How does a small helical protein hold a surface where greasy side chains lie among charged ones? It has to cover the hydrocarbon while leaving each charge with water or a suitable partner. That is the problem posed by this site on a bacterial nuclear transport factor 2 family protein.

The target: MHPHARLIRSFYEAFQAKDAETMNAWYDPEARFSDPVFPDLNAEQVKAMWSMFCSRSKNLQIEFGDIQANEDQGTARWLALYTFQATGQSVINRIESAFTFREGRILTHTDAFNFYGWARQALGFRGLMLGWTPLVKNKVRDSARRTLEQFIAQSAPSSTQQPGRSPSRS

The starting minibinder: NEIEESIKDLEEYLEFLDEFGEEFEEELEKLEKEAKGNPKKLERIEEFRRKAKIHLSAMKRNVRSAIEFLKSLQ

Predicted starting complex, target first:
């Protein structure tokens, strides 16, 4: 098995265990991430995204397979089942992941899934009744980014702690 | 009108959910092949399948209810 394939397996095994620290240790300091909800994240942001997802998702189950990798690229397919915190709605998703590497670390990471398939599950009845236009799609993306930015600010060493919040480093 | 467009959009989403369910089952079958000889992993995949089927059924019911609601406004 190629070392990059072992890296990908370790990443998703950590995800199955909700171990965001181990997942995040695989990223290059200059890594870039993209998916349909978060179209462009830097290394700090993608690490925060996995930390937020692992800390806030209830009933999380991850299954993965079809790992393929060489020196330059890697791919995997995975399934997710979880409760989306913001709405309490159950979500199932099917994701295709693509990676590039630098010095044994993830340099780029792209997840692909159907945005509307996800959004209509995650947003509940409102997601079913919305007129899905590019404007509405962008508002959902903006809301997701604001939520991530709030998570980063609350987890920063100088930020105010709230009781019952899942701690990361602060 | 907007109501008729919303009904059509939701009917297309029902078709998407059917296709998604088929694709999801295909992925589970691939995972089962990879898990051959690992009883714990096979049990976990079967629990995942059970939960996914319950969720997809509930989602289709919700979409149908939304369609019925919109039709009642006409």
């Amino acid at each position: 098995m190629h070392p990059h394939a072992r890296l990908i397996r370790s990443f998703y095994e950590a995800f199955q265990a909700k171990d965001a620290e181990t997942m995040n240790a695989w990223y290059d300091p200059e890594a870039r991430f993209s998916d349909p909800v978060f179209p462009d994240l830097n290394a700090e942001q993608v690490k925060a995204m996995w930390s937020m997802f692992c800390s806030r998702s209830k009933n999380l189950q991850i299954e993965f397979g079809d790992i393929q990798a060489n020196e330059d690229q890697g791919t995997a397919r995975w399934l997710a089942l979880y409760t989306f915190q913001a709405t309490g709605q159950s979500v199932i998703n099917r994701i295709e992941s693509a990676f590039t590497f630098r010095e044994g670390r993830i340099l780029t990471h792209t997840d692909a899934f159907n945005f509307y398939g996800w959004a209509r599950q995650a947003l509940g009845f409102r997601g079913l009744m919305l007129g899905w236009t590019p404007l509405v799609k962008n508002k959902v993306r903006d809301s997701a980014r604001r939520t991530l930015e709030q998570f980063i600010a609350q987890s920063a060493p100088s930020s105010t702690q709230q009781p019952g919040r899942s701690p990361s480093r602060s | 009108n907007e109501i008729e467009e919303s009904i059509k959009d939701l009917e297309e989403y029902l078709e998407f959910l059917d296709e998604f369910g088929e694709e999801f089952e295909e992925e589970l079958e691939k995972l089962e092949k990879e898990a051959k000889g690992n009883p714990k992993k096979l049990e976990r995949i079967e629990e995942f399948r059970r939960k996914a089927k319950i969720h997809l059924s509930a989602m289709k019911r919700n979409v149908r209810s939304a369609i019925e609601f919109l039709k009642s406004l006409q």

The binder lays two helices across the target's strands and neighbouring helices. Every structure and binding outcome here is computed rather than measured. Each step makes substitutions in the incumbent, the best design so far, and is judged against it.

Q: Is p.Leu10Trp/p.Arg44Gln predicted to damage the interface?

A: Yes, binding likely suffers badly, and the variant cannot be placed reliably. In the incumbent, Leu10 of the first helix rests on target Leu128, while Arg44 of the second forms a salt bridge with target Glu63. Tryptophan adds bulk and glutamine removes charge; either could be responsible.

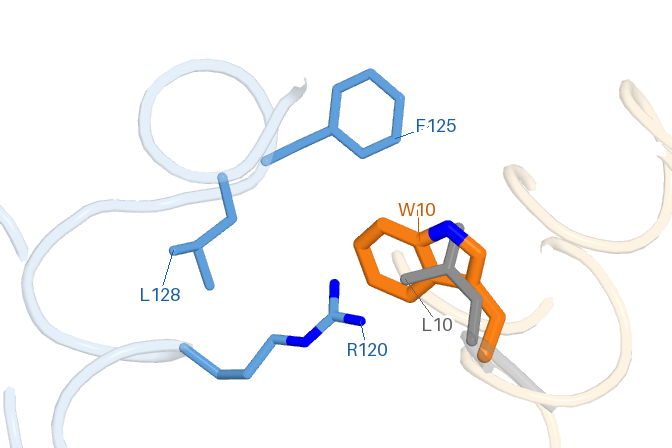
p.Leu10Trp near target Arg120, Phe125 and Leu128, with the old side chain gray, the new one orange and target residues blue. Throughout, dashed lines are the polar contacts of just the one model drawn; only those that persist from model to model count as bonds in the text.

Q: Is predicted binding enhanced by p.Asp9Ala/p.Arg44Glu?

A: No, greatly diminished. Alanine gives up binder Asp9's salt bridge to target Arg120, and binder Glu44 sets a negative charge beside target Glu63, turning attraction into likely repulsion. Binder Lys41 now pairs with Glu63, apparently without making up the loss.

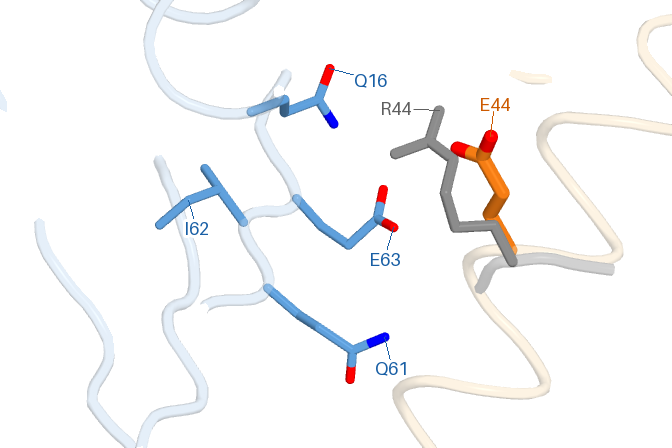
p.Arg44Glu with target Gln61, Ile62 and Glu63.

Q: Would p.Ile45Arg/p.Ala52Val be expected to bind more weakly or more strongly?

A: More weakly, most likely. Binder position 45, formerly at the fringe, gains a salt bridge to target Glu63, and Val52 meets target Ile92 as alanine did. However, the binder's contacts with target Phe64 and the Asp66 backbone disappear. An added ion pair need not be a net gain.

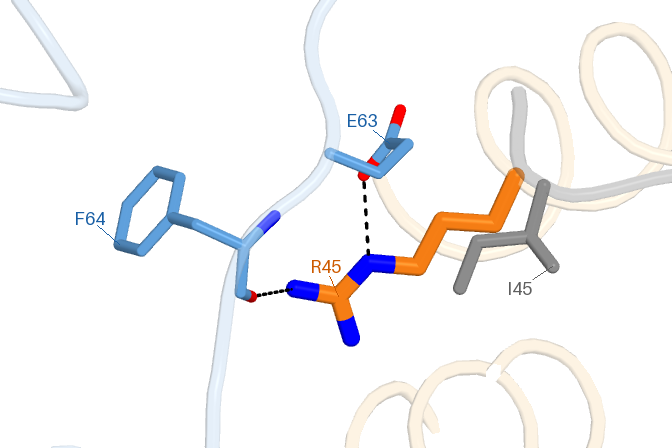
p.Ile45Arg beside target Glu63 and Phe64.

Q: Tighter or looser predicted binding after p.Ala52Arg/p.Leu70Ile?

A: Much looser, with no dependable binding arrangement. In the incumbent, Ala52 lies against target Ile92 and Leu70 against target Met129. A long, charged arginine plausibly fits poorly in alanine's hydrophobic niche, though the isoleucine may contribute.

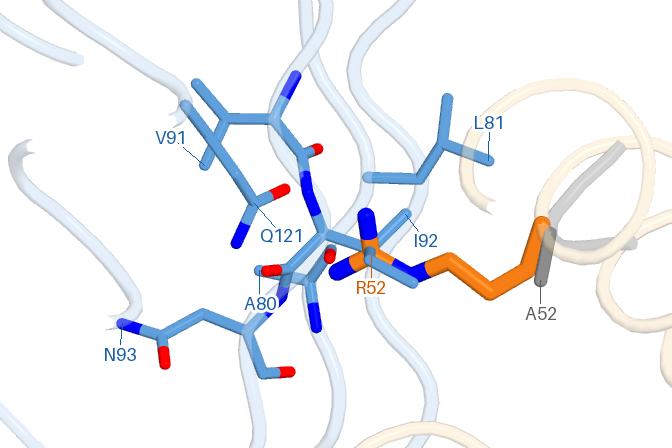
p.Ala52Arg, laid onto the earlier design's pose, near target Leu81 and Ile92.

Q: What binding outcome is expected from p.Phe16Asn/p.Ala66Phe?

A: Likely comparable to the incumbent, which stays. Binder position 16 lets go of target Asn114 and Gly117, while the new ring at 66 reaches target Phe125 and Met129, which alanine only grazed. The changes may cancel, or neither may matter much.

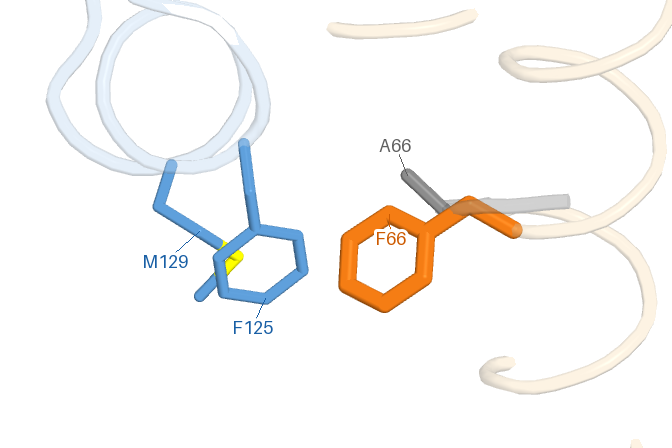
p.Ala66Phe with target Phe125 and Met129.

Q: Does p.Glu23Val/p.Ala52Val harm the modelled interface?

A: No, binding likely holds, though nothing is carried forward. Binder Val23 still touches target Arg94 but cannot form glutamate's salt bridge; binder Glu27 supplies one instead. Val52 stays against target Ile92. Valine seems tolerable there, which points suspicion for the earlier p.Ile45Arg/p.Ala52Val loss toward the arginine.

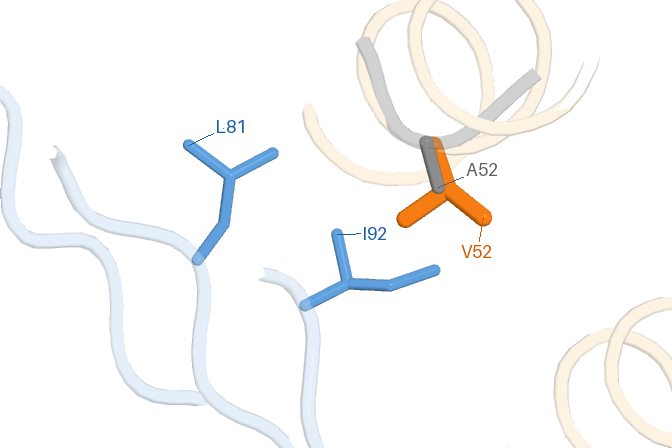
p.Ala52Val beside target Leu81 and Ile92.

Q: Does p.Arg44Leu/p.Lys51Gly enhance computed binding?

A: No, it is sharply diminished, and no trustworthy complex emerges. Leucine cannot reproduce binder Arg44's salt bridge to target Glu63. Glycine removes the side chain that lay against target Leu81 and may loosen the helix. Every replacement of Arg44 has fared badly, although always alongside another substitution.

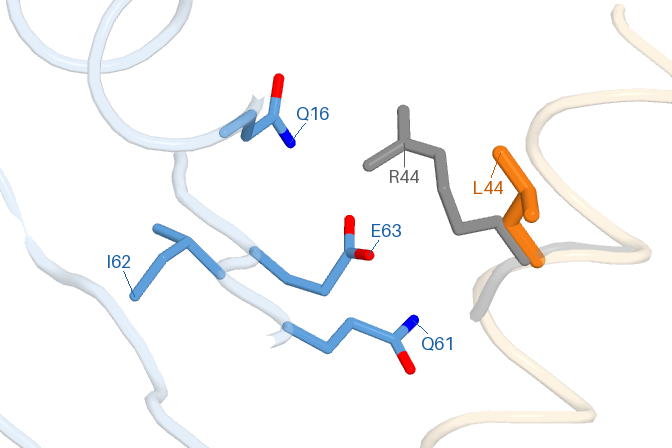
p.Arg44Leu, laid onto the earlier design's pose, near target Gln61, Ile62 and Glu63.

Q: Should we expect weaker or stronger binding from p.His55Leu/p.Asn62Lys?

A: Stronger, most likely, and this becomes the incumbent. Binder His55 made hydrogen bonds to target Gln121 and the Ser90 backbone; leucine forfeits them but still sits against Ser90 and Ile92. Binder Lys62 only brushes the target. Perhaps leucine is cheaper to bury than histidine, but the pair is not tested separately.

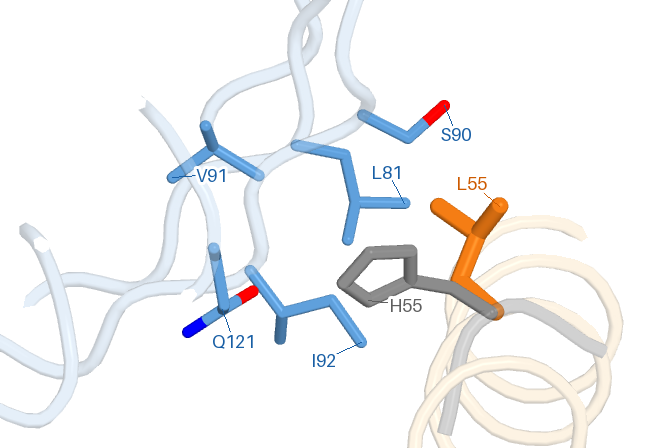
p.His55Leu among target Leu81, Ser90, Ile92 and Gln121.

Q: Is the modelled complex tighter or looser after p.Asp9Glu/p.Phe20Tyr?

A: Neither, really, so the incumbent stands. Despite keeping its charge, binder Glu9 loses aspartate's salt bridge to target Arg120. Binder Tyr20 adds hydrogen bonds to target Asn93 and the Ile92 backbone, but leaves Arg94. Such bonds replace bonds to water, which may limit their value.

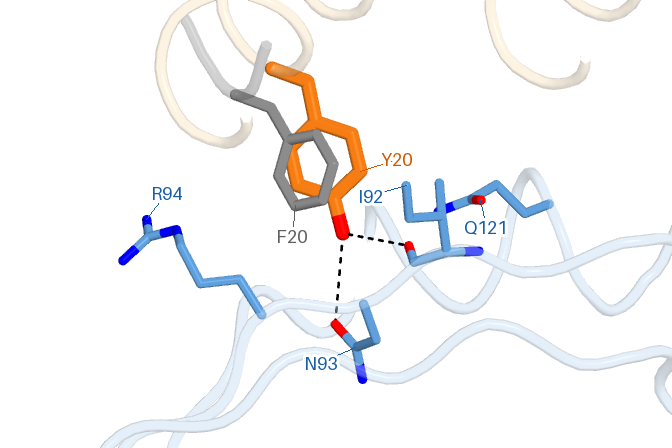
p.Phe20Tyr with target Ile92, Asn93 and Arg94.

Q: What is the expected result of p.Ile45Thr/p.Lys51Gly?

A: Binding is likely impaired. Binder residue 45, previously peripheral, now hydrogen-bonds through its backbone to target Glu63. But Gly51 loses lysine's contact with target Gln61, and binder Glu34 leaves target Gly65 and Asp66. Glycine and threonine both favor helices less than the residues they replace, a possible further cost.

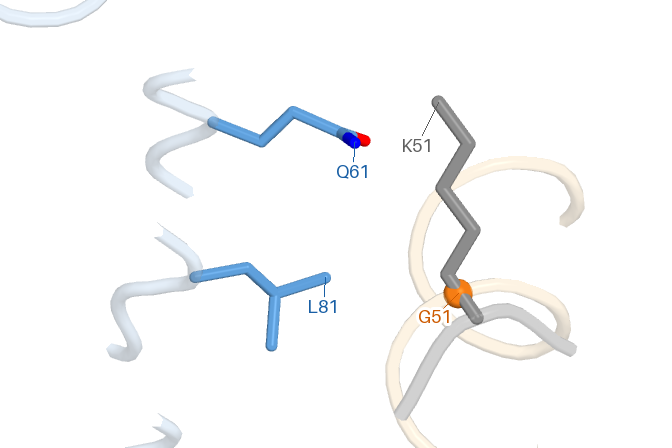
p.Lys51Gly near target Gln61 and Leu81.

Q: Would p.Tyr13Phe/p.Lys62Ala be predicted to hurt the interface?

A: No, binding likely holds, and the incumbent remains. Binder Phe13 lacks the hydroxyl for tyrosine's hydrogen bond to the target Gly117 backbone, yet stays against Arg120 and trades Leu128 for Tyr116 and Gln121. Binder Ala62 makes no lasting contact. That lysine seems dispensable, hinting that Leu55 drove the earlier gain.

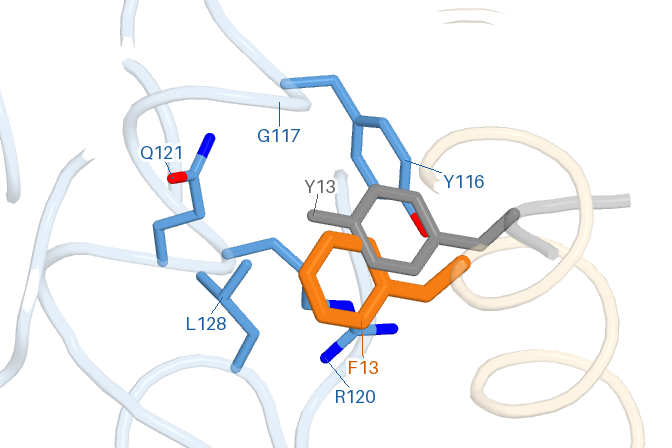
p.Tyr13Phe among target Tyr116, Gly117, Arg120 and Gln121.

Q: Is binding expected to improve with p.Tyr13Leu/p.Lys62Phe?

A: No, it is greatly diminished. Binder Leu13 retains contact with target Arg120 and Leu128, and binder Phe62 settles against Phe125 and Leu128. The Gly117 hydrogen bond and binder Asp9's salt bridge vanish, but both have been lost harmlessly before. The contacts do not explain so large a drop.

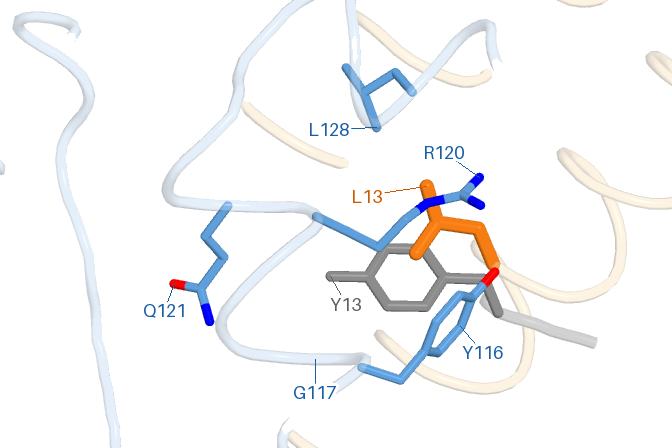
p.Tyr13Leu near target Gly117, Arg120 and Leu128.

Q: Is p.Phe24Leu/p.Ala52Ile predicted to bind more weakly or more strongly?

A: Probably neither, and it is not kept. Binder Leu24 covers target Leu79 and Ile92 as phenylalanine did, and binder Ile52 meets Ile92 more fully than alanine. This greasy patch apparently accepts different hydrocarbon shapes.

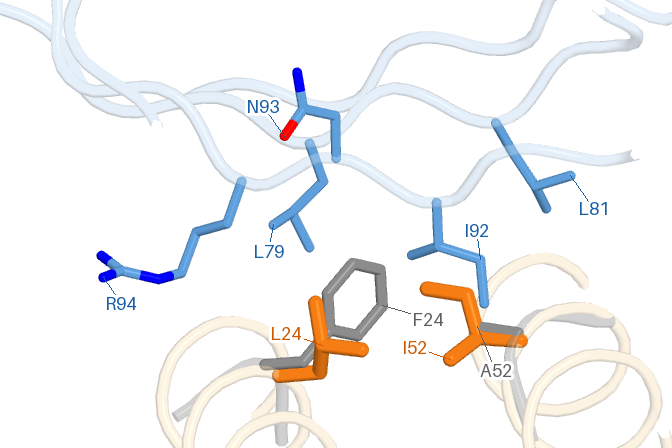
p.Phe24Leu/p.Ala52Ile against target Leu79, Leu81 and Ile92.

Q: Tighter or looser computed binding after p.Phe20Glu/p.Glu23Arg?

A: Tighter, giving a new incumbent. Binder position 20 surrenders its ring contacts with target Ile92 and Asn93 and takes over the salt bridge to Arg94 from position 23. Binder Arg23 lies against Arg94 despite their like charges. Glu20 may be the better-placed acid, and could also pair with Arg23 a helical turn away, but the credit belongs to both substitutions together.

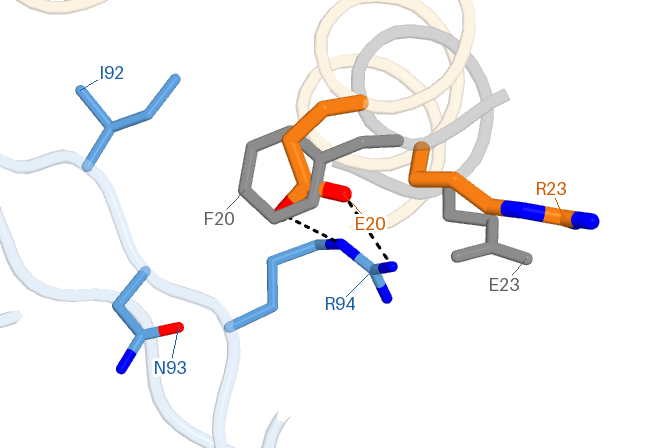
p.Phe20Glu/p.Glu23Arg with target Ile92, Asn93 and Arg94.

Q: How is p.Tyr13Arg/p.Phe24Asp expected to compare with the incumbent?

A: Binding is likely impaired. Binder Asp24 gains a salt bridge to target Arg94 but abandons phenylalanine's cover of Leu79, Leu81 and Ile92. Binder Arg13 hydrogen-bonds to the backbone of target Gly127 and Leu128, yet brings positive charge beside Arg120. Lost hydrophobic burial and repulsion are both plausible costs.

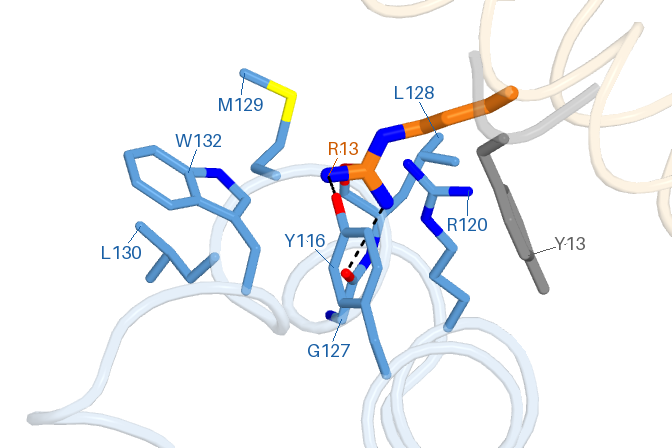
p.Tyr13Arg near target Arg120, Gly127 and Leu128.

Q: Does p.Tyr13His/p.Leu70Tyr damage the predicted interface?

A: No, binding likely holds, without displacing the incumbent. Binder His13 keeps tyrosine's contacts with target Arg120 and Leu128, again suggesting that a ring suits this spot. Binder Tyr70 engages target Met129 more fully than leucine, while binder Asp9's salt bridge lapses.

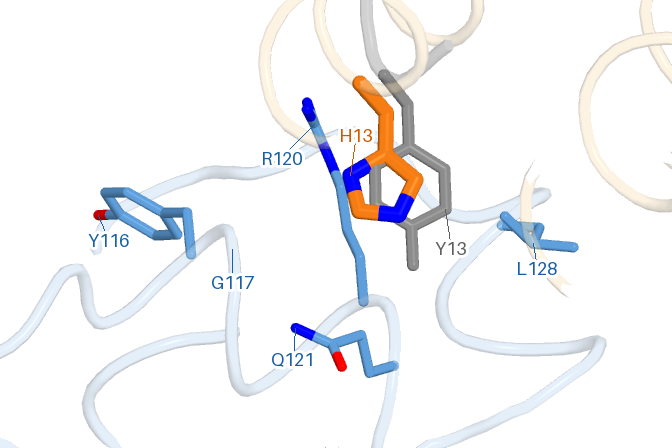
p.Tyr13His beside target Arg120 and Leu128.

The best design overall carries p.Phe20Glu/p.Glu23Arg/p.His55Leu/p.Asn62Lys. It is predicted to bind better than the start, through a confidently modelled interface.

Its sequence: NEIEESIKDLEEYLEFLDEEGERFEEELEKLEKEAKGNPKKLERIEEFRRKAKILLSAMKRKVRSAIEFLKSLQ

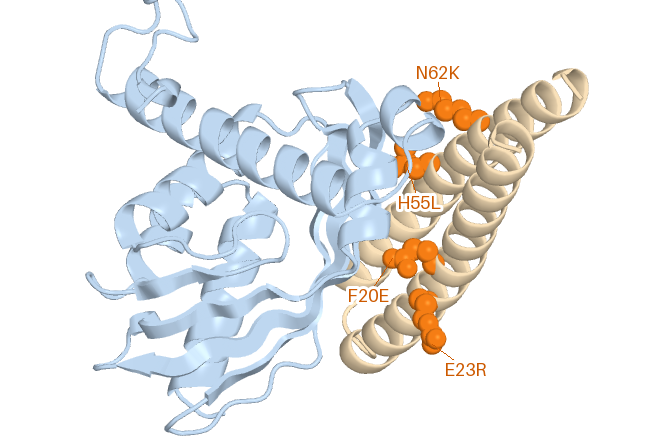
The final complex, with the target pale blue, the binder pale orange and side chains that differ from the start as orange spheres.

So what does this target want from a binder? The predictions favor hydrophobic cover for the target's Leu79, Leu81 and Ile92. That means phenylalanine or leucine at binder position 24, a small or branched hydrocarbon at 52 and leucine at 55, supported by binder Leu28, Phe48, Leu56 and Met59, which were never varied. Against target Arg120 and Leu128, they favor an aromatic ring at binder position 13, with no need for a hydroxyl.

Around that core, they favor well-placed charges: binder Arg44 facing target Glu63, binder Glu27 facing target Arg77, and binder Glu20, accompanied by Arg23, facing target Arg94. The salt bridge from binder Asp9 appears optional.

They disfavor replacing binder Arg44, putting charge at 24 or 52, and placing glycine at 51, though each warning comes from paired substitutions. Extra salt bridges or hydrogen bonds are no guarantee of better predicted binding, particularly when other contacts are sacrificed to make them.